# A nanobody against an Enterobacteriaceae phage tail assembly protein

The site on this phage tail assembly protein from Enterobacteriaceae poses a mixed chemical problem. A helix displays aromatic and aliphatic side chains, a glycine-rich turn exposes mostly backbone, and acidic residues lie at the edge. A binder has to cover greasy surface while leaving the polar groups with partners.

Target sequence: MESENTIILKKPITAHGEELKELTFREPTGKDIRKNGWPYTMSAGGNIILSGPVIAAYIQDLAGVNPAAVDSMHPTDVNTVGWKIAGFFLVD

Starting nanobody: QVQLVESGGGLVQAGDSLRLSCAASGRTFRIGIIGWFRQALGKEREFVAVIIGKIGSTYYTDSVKGRFTISRDNAKNTVYLQMNSLKPEDTAVYYCARLEFKDGLNLFDPREYDYWGQGTQVTVSS

Residues are numbered sequentially along each chain, without an antibody numbering scheme. All structures were predicted, and every effect on binding was computed from them rather than measured. Each variant was built on the baseline, meaning the best design up to that point.

## CDR3 and its neighbours

The first variant combined I33Y/F101L/D103K/F108Y. Binder Ile33 had grazed target Leu90, Phe101 had rested on target Trp83, Gly87, Leu90 and Val91, Asp103 on Trp83, and Phe108 on Met42, Gly45 and Gly46. The set was flagged for a large predicted loss of affinity. No reliable pose emerged, and the loss could not be assigned to any one change.

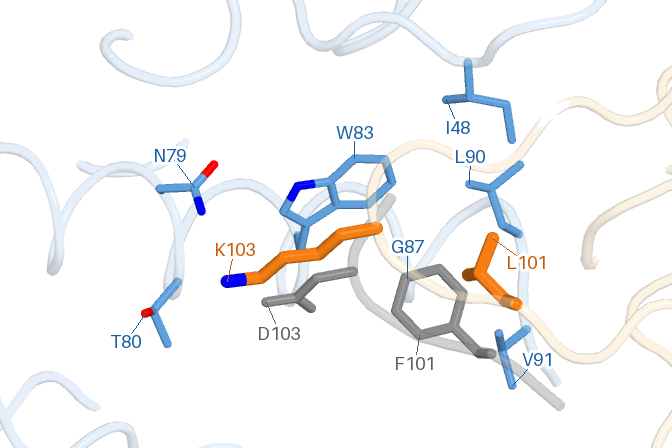
F101L and D103K near target Trp83, Gly87 and Leu90, with old side chains in gray, new ones in orange and target residues in blue. Throughout, dashed lines are the polar contacts of just the one model drawn; a bond that most other predictions lack is treated as absent in the text.

Next came I52D/L105A/N106L/L107V. Binder Ile52 had brushed target Tyr40 and Leu90. Leu105 had contacted target Ile48 and Trp83, Asn106 had hydrogen-bonded to Gly45 and Asn47, and Leu107 had covered Met42 and Ile48. Both leucines also made backbone hydrogen bonds to the target. Put simply, the variant was predicted to stick far less tightly. Its placement was uncertain, perhaps because it shrank hydrophobic side chains, removed a hydrogen-bonding amide and put a charge beside Leu90 all at once.

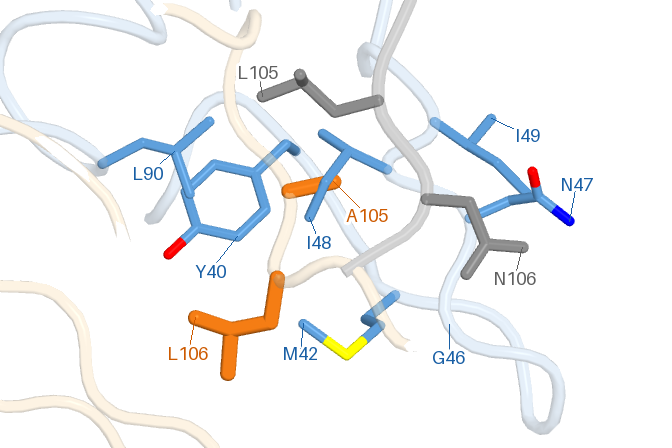
L105A and N106L near target Gly46, Asn47 and Ile48, with the variant laid onto the earlier design's pose.

## CDR2 and the target's C-terminal end

I52V shortened the binder side chain that lightly touched target Tyr40 and Leu90. Through this change, predicted affinity held about steady, and the baseline stayed. Val52 still grazed Leu90 but no longer reached Tyr40, suggesting that the latter contact mattered little.

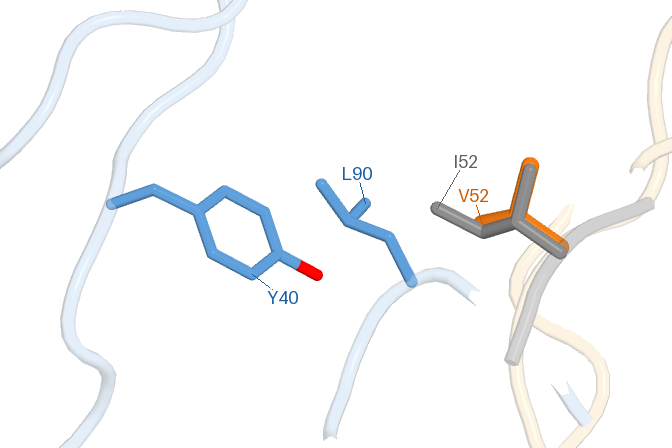
I52V beside target Tyr40 and Leu90.

K54R replaced a binder lysine that formed a salt bridge with target Glu27 and lay against Asp92. Against the baseline, it was predicted to leave binding essentially unchanged, and it was not kept. Arg54 preserved both interactions, so either long, positive side chain appeared to suit this acidic edge.

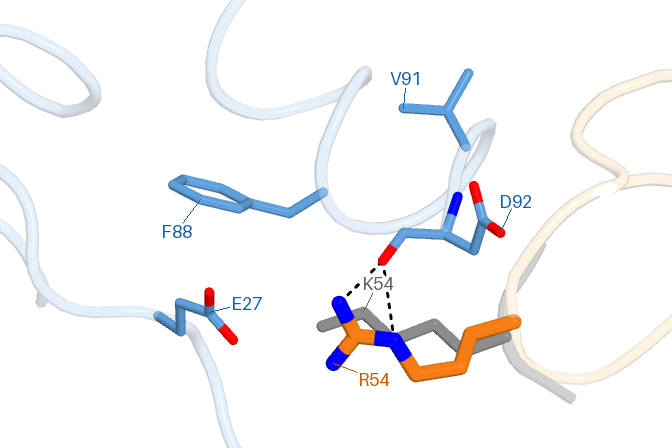
K54R with target Glu27 and Asp92.

## The glycine-rich turn

F108T put a small polar residue in place of the binder ring that covered target Met42, Gly45 and Gly46. It was flagged for a predicted affinity loss. The complex could not be modelled with confidence. Threonine probably offered too little surface to cover the turn.

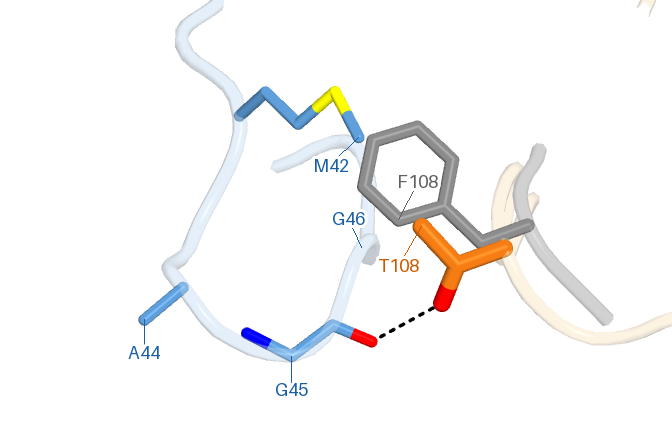
F108T beside target Met42, Ala44, Gly45 and Gly46.

F108L exchanged the same ring, over Met42 and the glycines, for an aliphatic side chain. In short, the binder was expected to hold the target far less tightly. Again there was no dependable pose, which suggested that hydrophobicity alone was insufficient here.

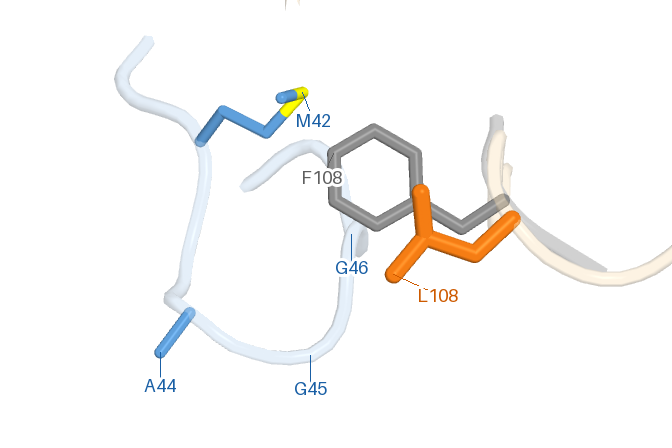
F108L beside target Met42, Ala44, Gly45 and Gly46.

F108I placed a β-branched side chain over that same patch. With this change, predicted affinity fell and the pose was unresolved, so Phe108 stayed. Glycines leave their peptide planes exposed, and a flat ring can probably lie against them more closely than any of these branched replacements.

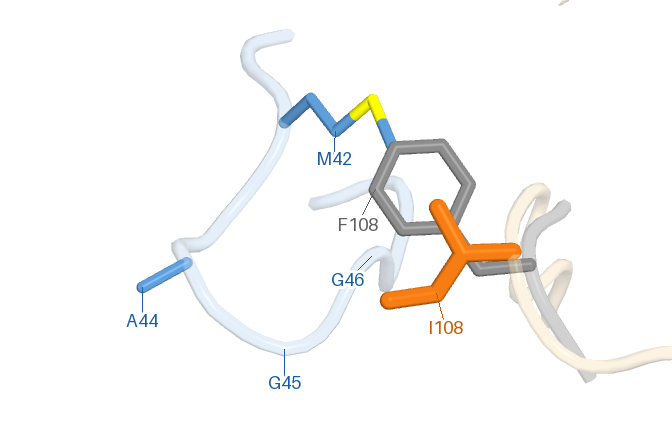
F108I beside target Met42, Ala44, Gly45 and Gly46.

## Leu90 and the Trp83 helix

I33V trimmed a binder CDR1 residue that only just reached target Leu90. Compared with the baseline, the result was predicted to be a poorer binder. Val33 still grazed Leu90, while binder Ile31 gained a backbone hydrogen bond to target Asp92 and Ile52 settled against Leu90. These contacts did not explain the loss.

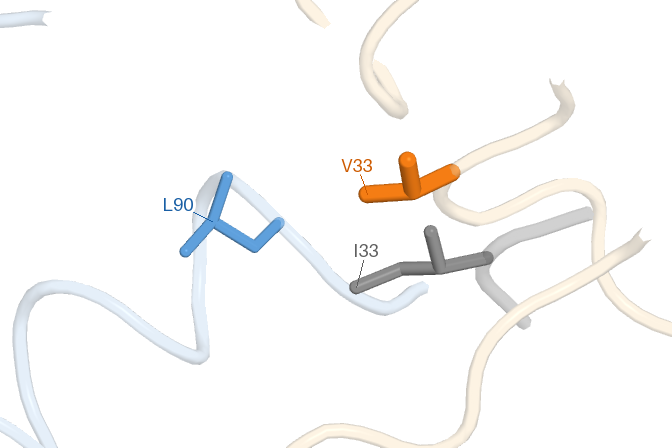
I33V next to target Leu90.

F101Y added a hydroxyl to the binder ring lying on target Trp83, Gly87, Leu90 and Val91. The change was flagged for a predicted affinity gain and entered the baseline. Tyr101 kept all that packing and added hydrogen bonding to the backbone of Trp83 and Gly87. The likely benefit was a polar anchor obtained without giving up aromatic surface.

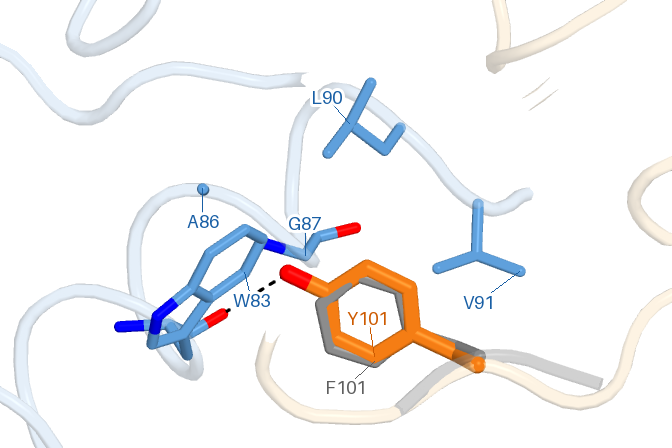
F101Y with target Trp83, Gly87, Leu90 and Val91.

D103E lengthened the binder's acidic side chain resting on target Trp83. Put simply, the variant was predicted to stick about as before, and the baseline was retained. Glu103 stayed on Trp83 and reached a hydrogen bond with target Asn79. That bond may have been offset by the cost of ordering a longer side chain.

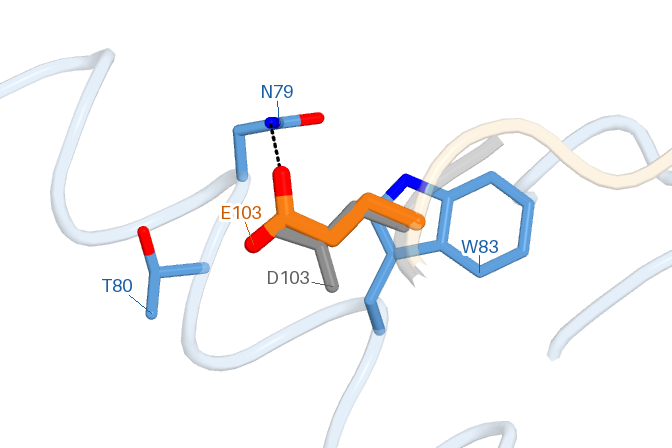
D103E near target Asn79, Thr80 and Trp83.

D103W set an indole in place of the same aspartate beside target Trp83. Through this change, computed affinity dropped. Trp103 contacted target Thr80 and Trp83, but binder Gly53 lost its backbone hydrogen bond to Leu90, and Leu105 came off Trp83. The bulky ring may have shifted the binder at the expense of existing contacts.

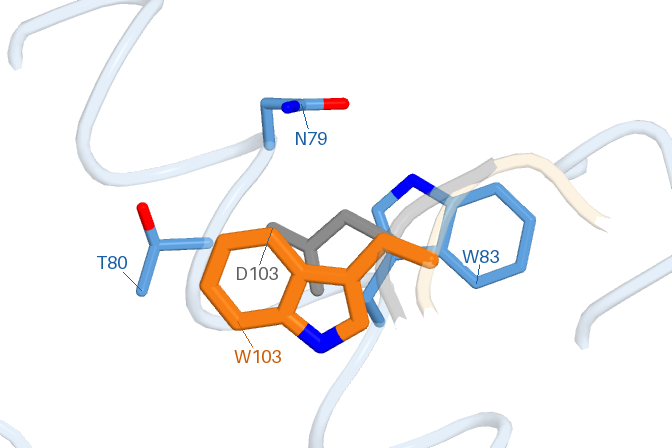
D103W near target Asn79, Thr80 and Trp83.

## Between the helix and the Ile48 strand

R30K/Y101T/G104N/L105F altered CDR1 and CDR3 together. In the baseline model, binder Arg30 had hydrogen-bonded to the backbone of target Asp92, Tyr101 had gripped the helix, Gly104 had skimmed Trp83, and Leu105 had touched both Ile48 and Trp83. Against the baseline, this was predicted to be a far poorer binder. No trustworthy pose was found. Removing the tyrosine ring or crowding position 105 could have contributed, but neither was isolated.

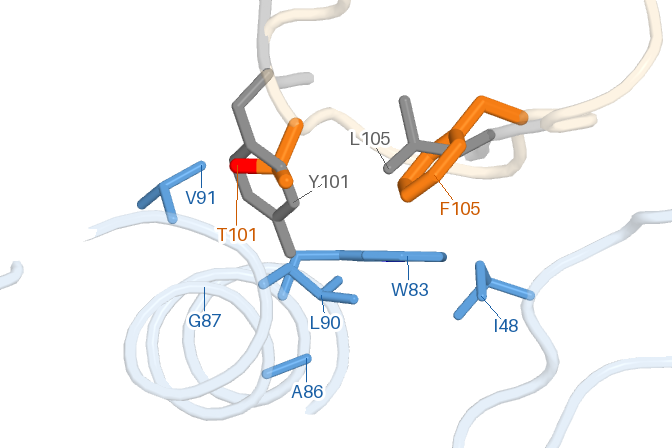
L105F and Y101T near target Ile48, Trp83, Gly87 and Leu90.

L105I moved the branch point of the binder side chain between target Ile48 and Trp83, at a residue whose backbone also bonded to Ile48. It was flagged for a predicted gain in affinity and was carried forward. Ile105 kept the hydrogen bond and the packing with Ile48, though not the Trp83 contact in this model. The contacts did not account for the gain, but β-branching may have favored an extended backbone suited to pairing with the strand.

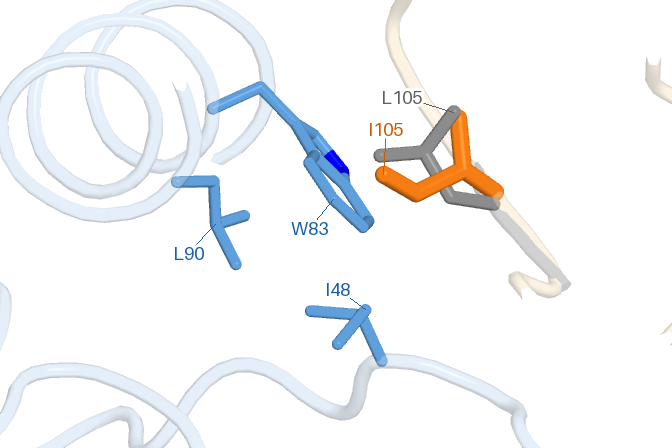
L105I among target Ile48, Trp83 and Leu90.

## The rim of the helix

R30K/I52T/D103E/G104N changed all three CDRs. In this baseline, binder Arg30 had no stable partner, Ile52 brushed target Tyr40 and Leu90, Asp103 lay on Trp83, and Gly104 skimmed it. Put simply, the set was predicted to make the binder stick more tightly, and it became the baseline.

Lys30 formed a salt bridge with target Asp92, Thr52 sat against Leu90, Glu103 bonded to Asn79, and Asn104 only grazed Trp83. Binder Ile33 also closed on Leu90, and Ile55 on target Trp38 and Phe89. Charge pairing and closer packing may both have helped. D103E alone had been neutral, and no single change could be credited.

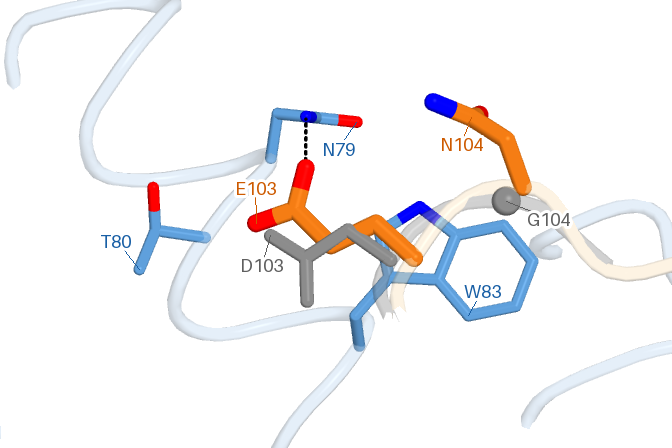
D103E and G104N near target Asn79, Thr80 and Trp83.

In I55W/Y101V/K102L/E103K, the outgoing binder residues were Ile55 on target Trp38 and Phe89, Tyr101 on the helix, Lys102 at the fringe of Trp83, and Glu103 on Asn79 and Trp83. Through these changes, predicted affinity fell sharply, and the binder could not be placed reliably. Like the earlier sets that removed the ring at 101, it fared badly, although the added bulk at 55 or the charge reversal at 103 might also have been responsible.

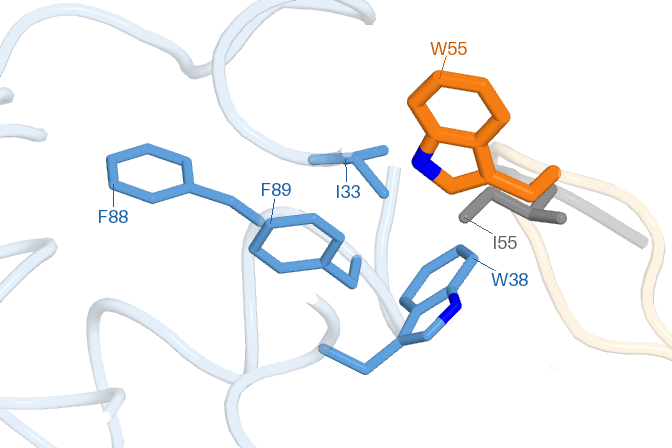
I55W near target Ile33, Trp38, Phe88 and Phe89.

## The strand and its turn

I105T introduced a hydroxyl at the binder residue that paired with target Ile48 and, in this baseline, also touched Trp83. Relative to the baseline, it was predicted to leave a weaker binder. Thr105 kept its Ile48 interactions but lost Trp83, and binder Phe108 left Met42, although Gly32 gained a backbone hydrogen bond to Asp92. Since threonine is also β-branched, the position probably needed nonpolar bulk as well as shape.

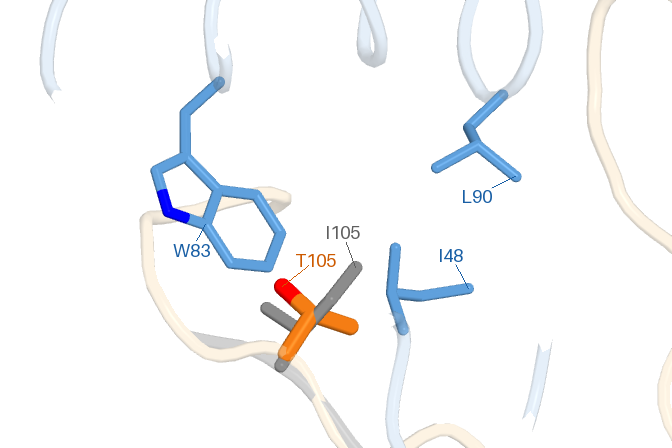
I105T among target Ile48, Trp83 and Leu90.

T52V/Y59F/N106R/F108L replaced binder Thr52 on target Leu90, Tyr59 on Met42, Asn106 bonded to Gly45 and Asn47, and Phe108 over Met42 and the glycines. The set was flagged for a large predicted affinity loss.

Val52 stayed on Leu90 and Phe59 spread onto Ala44 and Gly46, but Arg106 merely lay against Asn47 and Leu108 touched only Gly46. Binder Gly32 and Arg72 gained polar links to target Asp92, as did Asn104 to Trp83. Meanwhile the Lys54 salt bridge to Glu27, the Ile55 contact with Phe89 and the Ile105 backbone bond to Ile48 disappeared. F108L had been harmful alone and was a likely contributor.

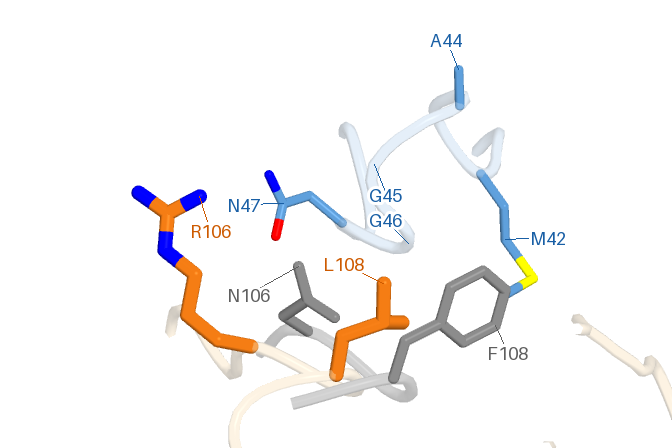
F108L and N106R beside target Met42, Gly45, Gly46 and Asn47.

## What this target wants

The best design carried R30K/I52T/F101Y/D103E/G104N/L105I. It had a confidently modelled interface and was predicted to bind far better than the starting nanobody.

Final sequence: QVQLVESGGGLVQAGDSLRLSCAASGRTFKIGIIGWFRQALGKEREFVAVITGKIGSTYYTDSVKGRFTISRDNAKNTVYLQMNSLKPEDTAVYYCARLEYKENINLFDPREYDYWGQGTQVTVSS

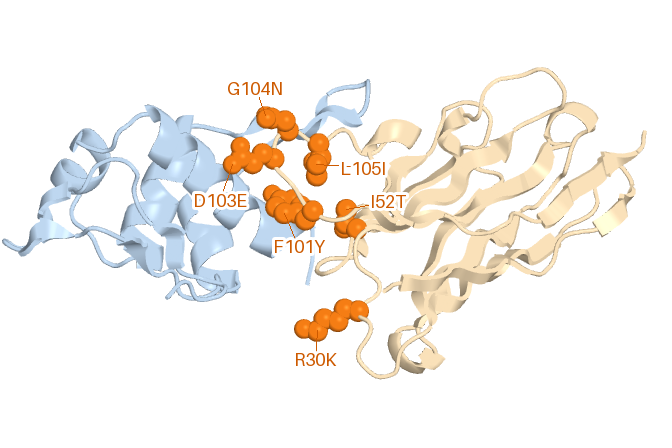
The whole final complex, with the target in pale blue, the binder in pale orange and side chains that differ from the start as orange spheres.

The predictions favored an aromatic anchor on each part of the site: binder Tyr101 on the target helix, hydrogen-bonding to its backbone, and Phe108 across Met42 and the glycine-rich turn. Between them, binder residues 105 and 107 paired with the backbone of target Ile48 and Gly46, with isoleucine preferred at 105. Asn106 and Leu107 supplied hydrogen bonds and hydrophobic cover, though neither was varied alone.

Around this core, the best model placed binder Lys30 and Lys54 against target Asp92 and Glu27, and arginine served equally well at 54. Binder Ile33 and Thr52 met Leu90, Gly53 bonded to its backbone, and Ile55 covered Trp38 and Phe89. Either acidic residue suited position 103.

The predictions argued against threonine or aliphatic side chains at 108, threonine at 105, tryptophan at 103 and valine at 33. Every set that removed the ring at 101 also fared poorly. Added contacts did not by themselves signal better predicted binding, particularly when backbone hydrogen bonds were lost in exchange.